Designing a minibinder for a toprim domain-containing protein

How can a small protein grip a surface where greasy and aromatic side chains lie among charged and polar ones? Burying the first kind is generally favorable, while burying the second costs energy unless they find partners. This is the problem posed by a site of helices, strands and loops on a toprim domain-containing protein from Peribacillus butanolivorans.

Target sequence: MLFTKGWFFYNIGKYKDGDMQQVHARFNVKFGEPKHLKFYESSIDLLSHATLNKKELKDTWLISMEGLKHNTVYNYVLKAKEQLKDTPESVSLCVDNDKAGKAFVEKLSMLEVKRKDDTSYSMQQELPTKGKDWNEQLKLTVKNREEAKKRTLQHKQLER

Starting binder, 63 residues: MIIIDFDDGTRDEIEPKPDESLTPAEQFIRIAALVGQSVSRNTGKRATVEMTGPNRARITLEN

All structures and outcomes here are computed predictions, with no binding measurements behind them. Each step makes a mutation in the parent sequence, the best design so far, and is compared with it.

1. What does Q to F at position 37, in the binder's first helix, do? It is predicted to be neutral, and the parent sequence stays. Neither design can be placed reliably on the target, so there are no contacts to compare.

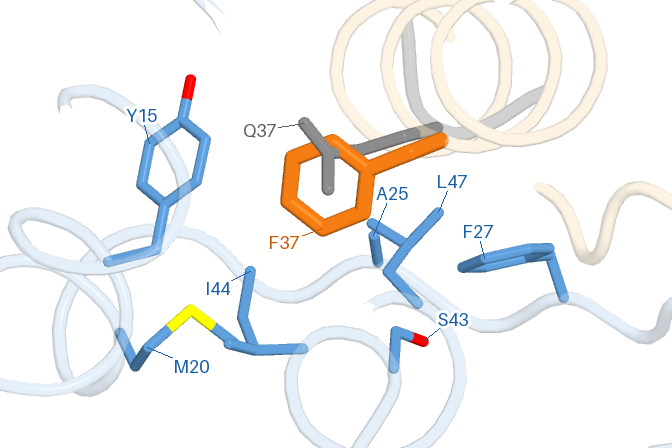
Q to F at position 37, with the old side chain gray, the new one orange, and target residues including M20, F27, S43 and L47 blue. The close-ups each come from a single predicted structure, whose polar contacts are dashed; only those that persist from model to model count as bonds in the text.

2. How does V to L at position 49, in the third strand, fare? The ranking hardly moves, and V stays. With either side chain, the binder's placement remains uncertain.

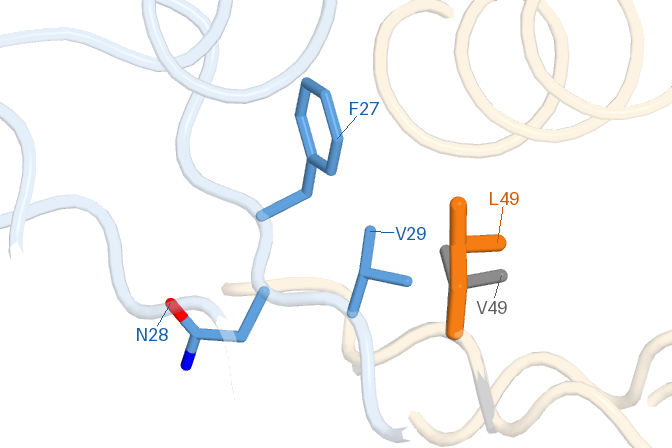
V to L at position 49, with target F27, N28 and V29.

3. What follows from A to I at position 33, in the first helix? Predicted affinity rises, and this becomes the parent sequence. The binder now has a well-defined pose, with its I33 against target F27, V29, L46 and L47. The larger side chain probably fills a hydrophobic patch between the target's strand and helix that alanine cannot cover.

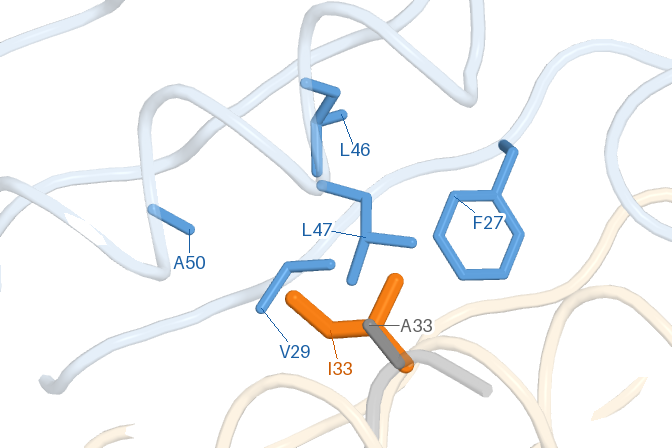
A to I at position 33, with target F27, V29, L46, L47 and A50.

4. What about V to M at position 49? It ranks lower and is dropped. In the parent sequence, V49 lies against target F27 and V29, and its backbone hydrogen-bonds to the backbones of target N28 and K30. With methionine the pose becomes uncertain, perhaps because a long, flexible side chain supports this strand pairing less well.

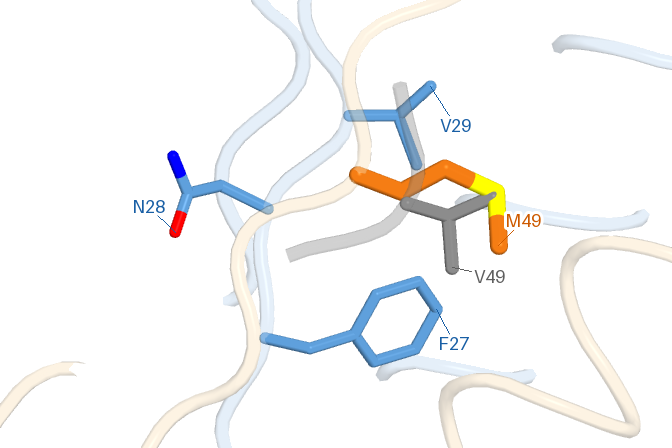
V to M at position 49, with target F27, N28 and V29.

5. How does Q to F at position 27, in the first helix, compare? The mutation is predicted to be deleterious. Binder Q27 only grazes target Y10, yet phenylalanine leaves no dependable pose. So faint a contact does not explain the loss.

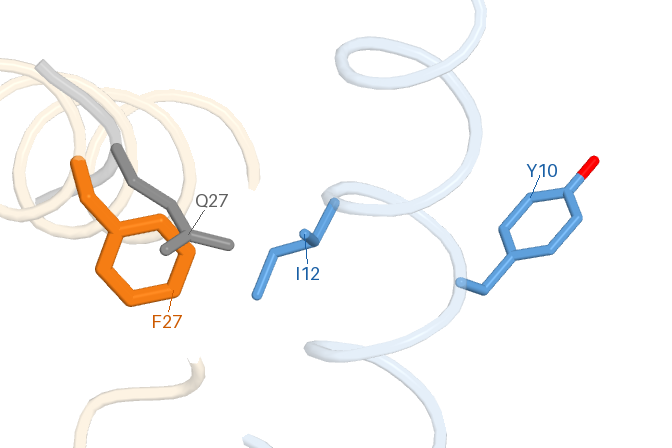
Q to F at position 27, with target Y10 and I12.

6. What happens with S to R at position 38, in the same helix? Predicted affinity falls. Serine touches target D19 and hydrogen-bonds to it, whereas arginine rests against target Y15 instead of pairing with that acid. Losing the short polar contact may be the cost.

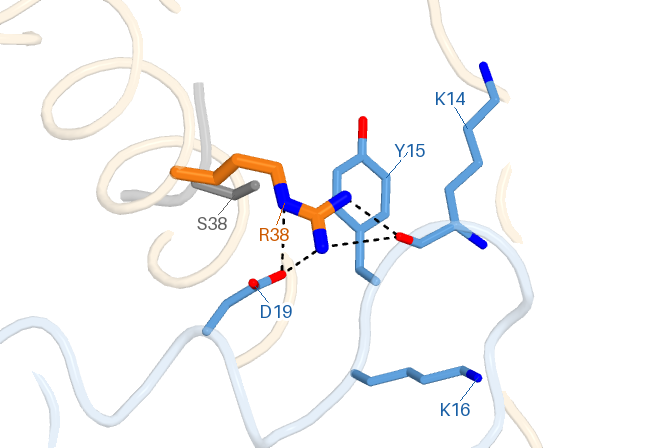
S to R at position 38, with target K14, Y15, K16 and D19.

7. Where does V to T at position 49 rank? It ranks worse than the parent sequence. Valine's contacts with target F27 and V29 give way to an uncertain placement. Threonine has nearly the same shape but swaps a methyl for a hydroxyl, which suggests that nonpolar character matters here.

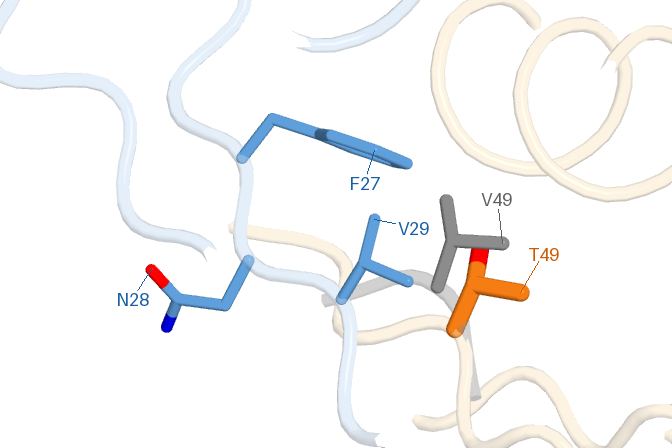
V to T at position 49, with target F27, N28 and V29.

8. And S to L at position 38? The design ranks lower. Leucine's side chain cannot make serine's hydrogen bond to target D19, and no reliable pose emerges. Together with the arginine result, this suggests that a small polar residue suits the position in this parent sequence.

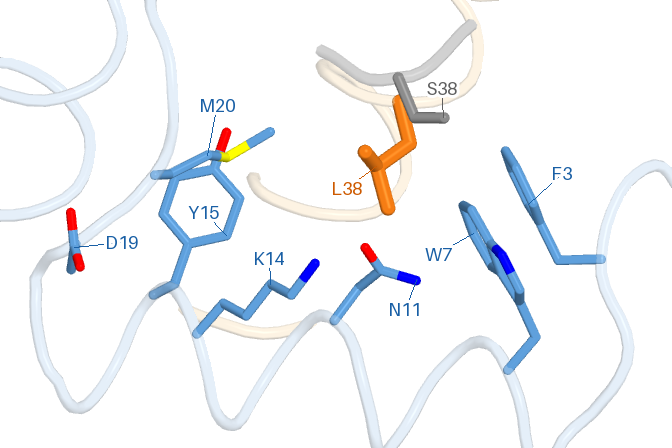
S to L at position 38, with target residues including Y15, D19 and M20.

9. What is the effect of G to K at position 36, in the first helix? Predicted affinity falls sharply. Glycine just brushes target F27, and with lysine the binder has no clear placement. There may be no room for a long, charged side chain where the helix approaches the target.

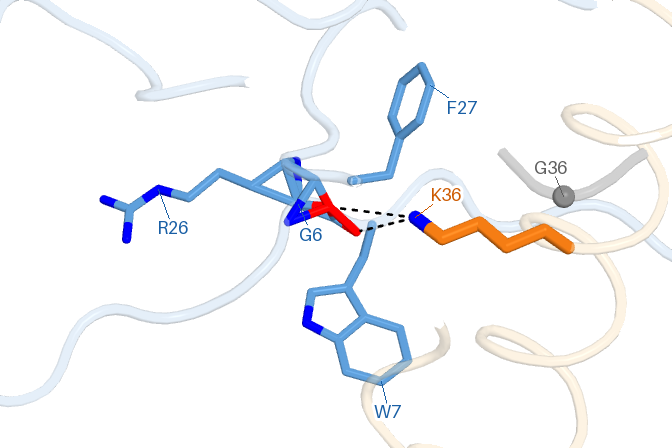
G to K at position 36, with target G6, W7, R26 and F27.

10. How does T to H at position 48, in the third strand, turn out? It is predicted to be deleterious. Threonine hydrogen-bonds to target N28 and lies against target N28 and K30, while histidine leaves the pose in doubt. Threonine's hydroxyl and its preference for strands may both help here.

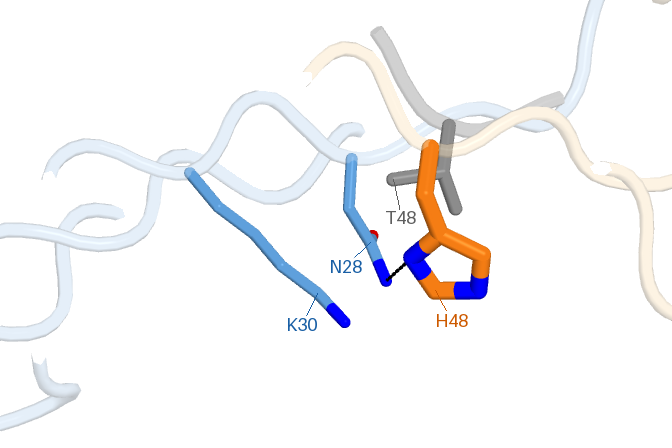
T to H at position 48, with target N28 and K30.

11. What comes of R to W at position 30, in the first helix? It ranks about level, so R stays. Arginine hydrogen-bonds to the backbone of target G6 and touches target F8, Y10 and L47. In a shifted pose, tryptophan meets target I12, Y15, L47, T51 and L138. Binder S40 gains a hydrogen bond to the backbone of target R26, while binder A47 loses contact with target F27. These gains and losses plausibly cancel.

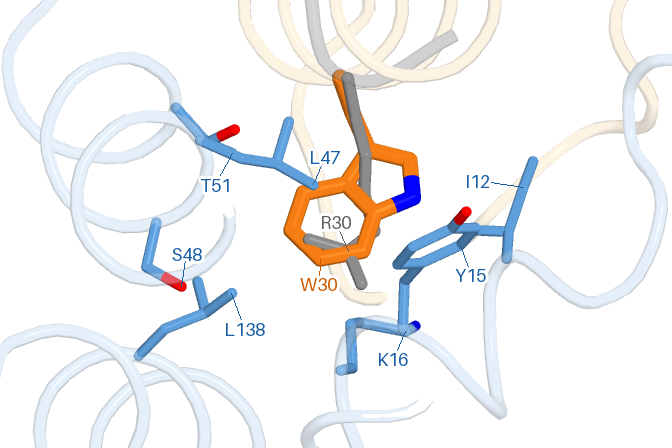
R to W at position 30, with target residues including I12, Y15, L47, T51 and L138.

12. What does D to G at position 12, in the second strand, do? The design ranks far worse. Aspartate forms a salt bridge with target K14, and both touches and hydrogen-bonds to target Y15. With glycine no trustworthy pose remains, possibly because it removes these contacts and also loosens the binder's strand.

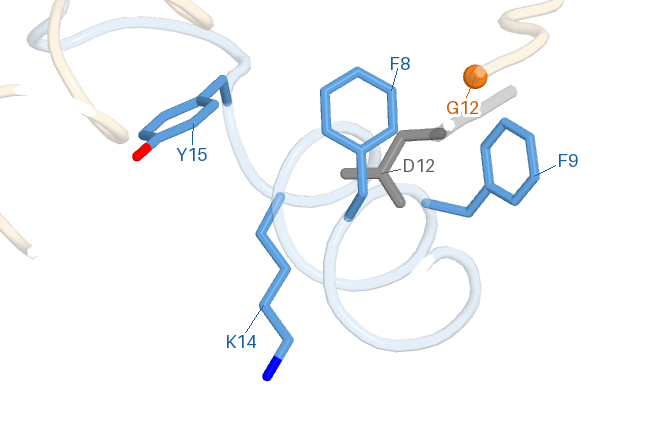
D to G at position 12, with target F8, F9, K14 and Y15.

13. How does I to V at position 33 fare? Predicted affinity falls steeply. Isoleucine reaches target F27, V29, L46 and L47, but valine, just one carbon smaller, leaves the placement unresolved, as alanine does. This patch appears to need isoleucine's extra reach.

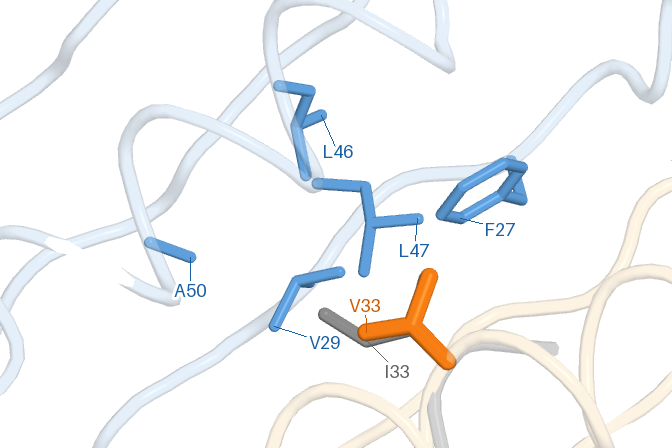
I to V at position 33, with target F27, V29, L46, L47 and A50.

14. What about Q to M at position 37? It ranks far higher and becomes the parent sequence. Glutamine touches target M20, V23, F27 and S43, and hydrogen-bonds to that serine's backbone. The pose shifts, and methionine settles against target V23, F27, S43 and L47. A flexible nonpolar chain probably suits these mostly greasy surroundings better than an amide. Phenylalanine in step 1 is no direct comparison, since that binder lacks I33.

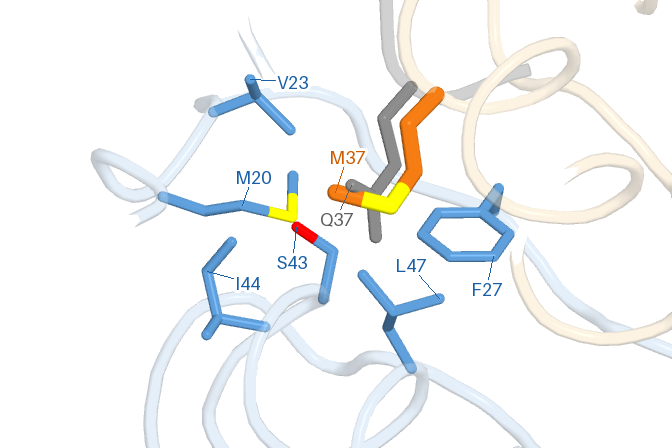
Q to M at position 37, with target M20, V23, F27, S43, I44 and L47.

15. What happens with L to A at position 34, in the first helix? The mutation is predicted to be neutral and is not kept. Leucine touches target L47, while alanine, in a shifted pose, touches target M20. Bulk seems less important here than at neighboring position 33.

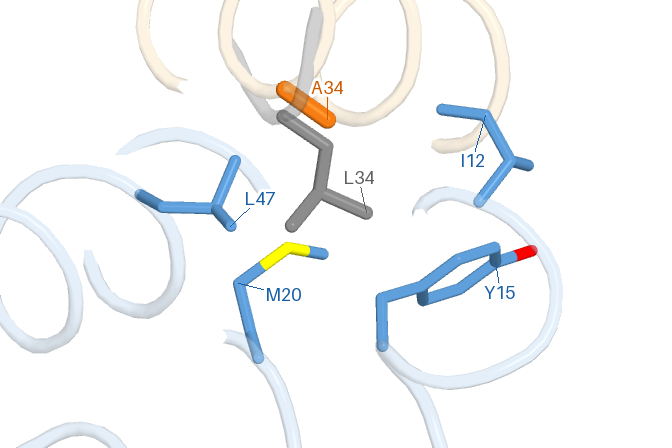
L to A at position 34, with target I12, Y15, M20 and L47.

16. Where does R to E at position 41, late in the first helix, rank? It ranks far lower. Arginine only skims target V23, and glutamate skims target Q22, V23 and A25. Elsewhere, binder D12 gains contact with target K5, binder L34 meets target I12, and binder S40 hydrogen-bonds to the backbone of target R26. These contacts do not account for the drop, though the charge reversal may contribute.

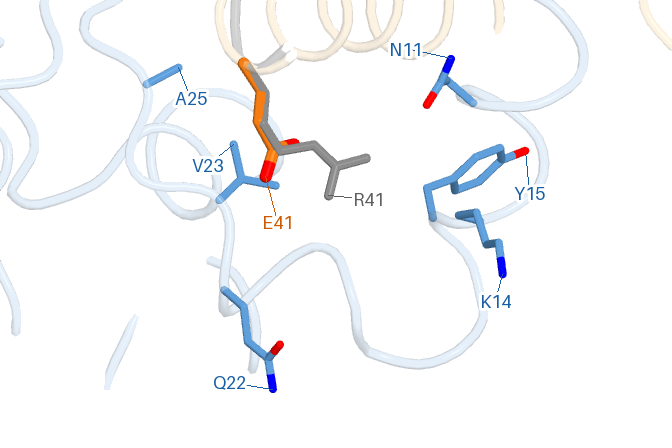
R to E at position 41, with target residues including Y15, Q22, V23 and A25.

17. What follows from L to Y at position 22, in the loop before the first helix? It is predicted to be beneficial and is carried forward. Leucine touches target T51, while tyrosine spans target T51 and V142. Binder R30 gains a hydrogen bond to target T51, and binder S21 loses contact with target V142. The larger ring may help by bridging two helical parts of the target.

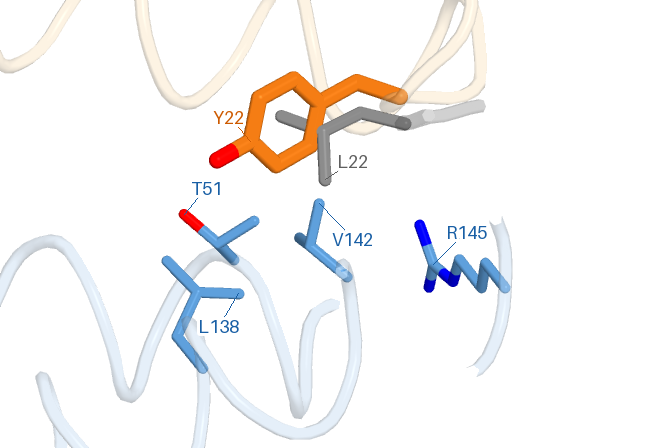
L to Y at position 22, with target T51, L138, V142 and R145.

18. How does E to K at position 20, in the same loop, compare? Predicted affinity is about unchanged, so E stays. Either residue hydrogen-bonds through its backbone to target K149, which may be why reversing the charge matters little. The pose shifts: binder I14 trades target F9 for Y10, binder I31 also meets target Y10, and binder R41 reaches target Q21.

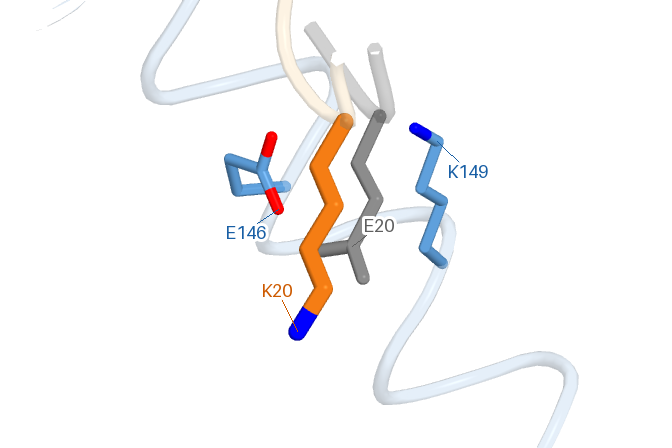
E to K at position 20, with target E146 and K149.

The best design comes from step 17 and combines A to I at position 33, Q to M at position 37 and L to Y at position 22. It ranks far better than the start, and its interface is predicted with confidence.

Final binder: MIIIDFDDGTRDEIEPKPDESYTPAEQFIRIAILVGMSVSRNTGKRATVEMTGPNRARITLEN

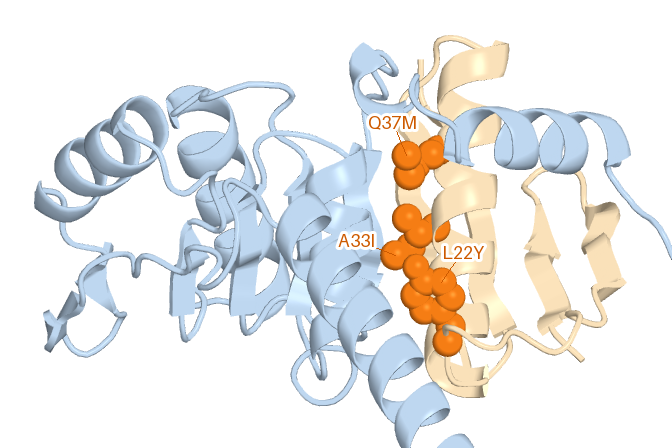
The whole final complex, with the target pale blue, the binder pale orange, and side chains that differ from the start as orange spheres.

The predictions favor a binder whose helix covers the hydrophobic patch around target F27 and L47. Isoleucine suits binder position 33, where alanine and valine seem too small, and methionine suits position 37. Beside the helix, binder A47, V49 and M51 pair backbone to backbone with target R26, N28 and K30. This strand does best with compact, nonpolar valine at 49, rather than methionine or threonine, and with threonine rather than histidine at 48. In the loop, tyrosine at 22 extends the interface across target T51 and V142.

The predictions also favor keeping binder D12, Q27, G36, S38 and R41, although of these only R41 contacts the target in the final model, at target Y15 and V23. Binder positions 20, 30 and 34 tolerate the mutations tried. The changes to avoid most, by predicted affinity, are valine at 33, lysine at 36, glycine at 12 and glutamate at 41.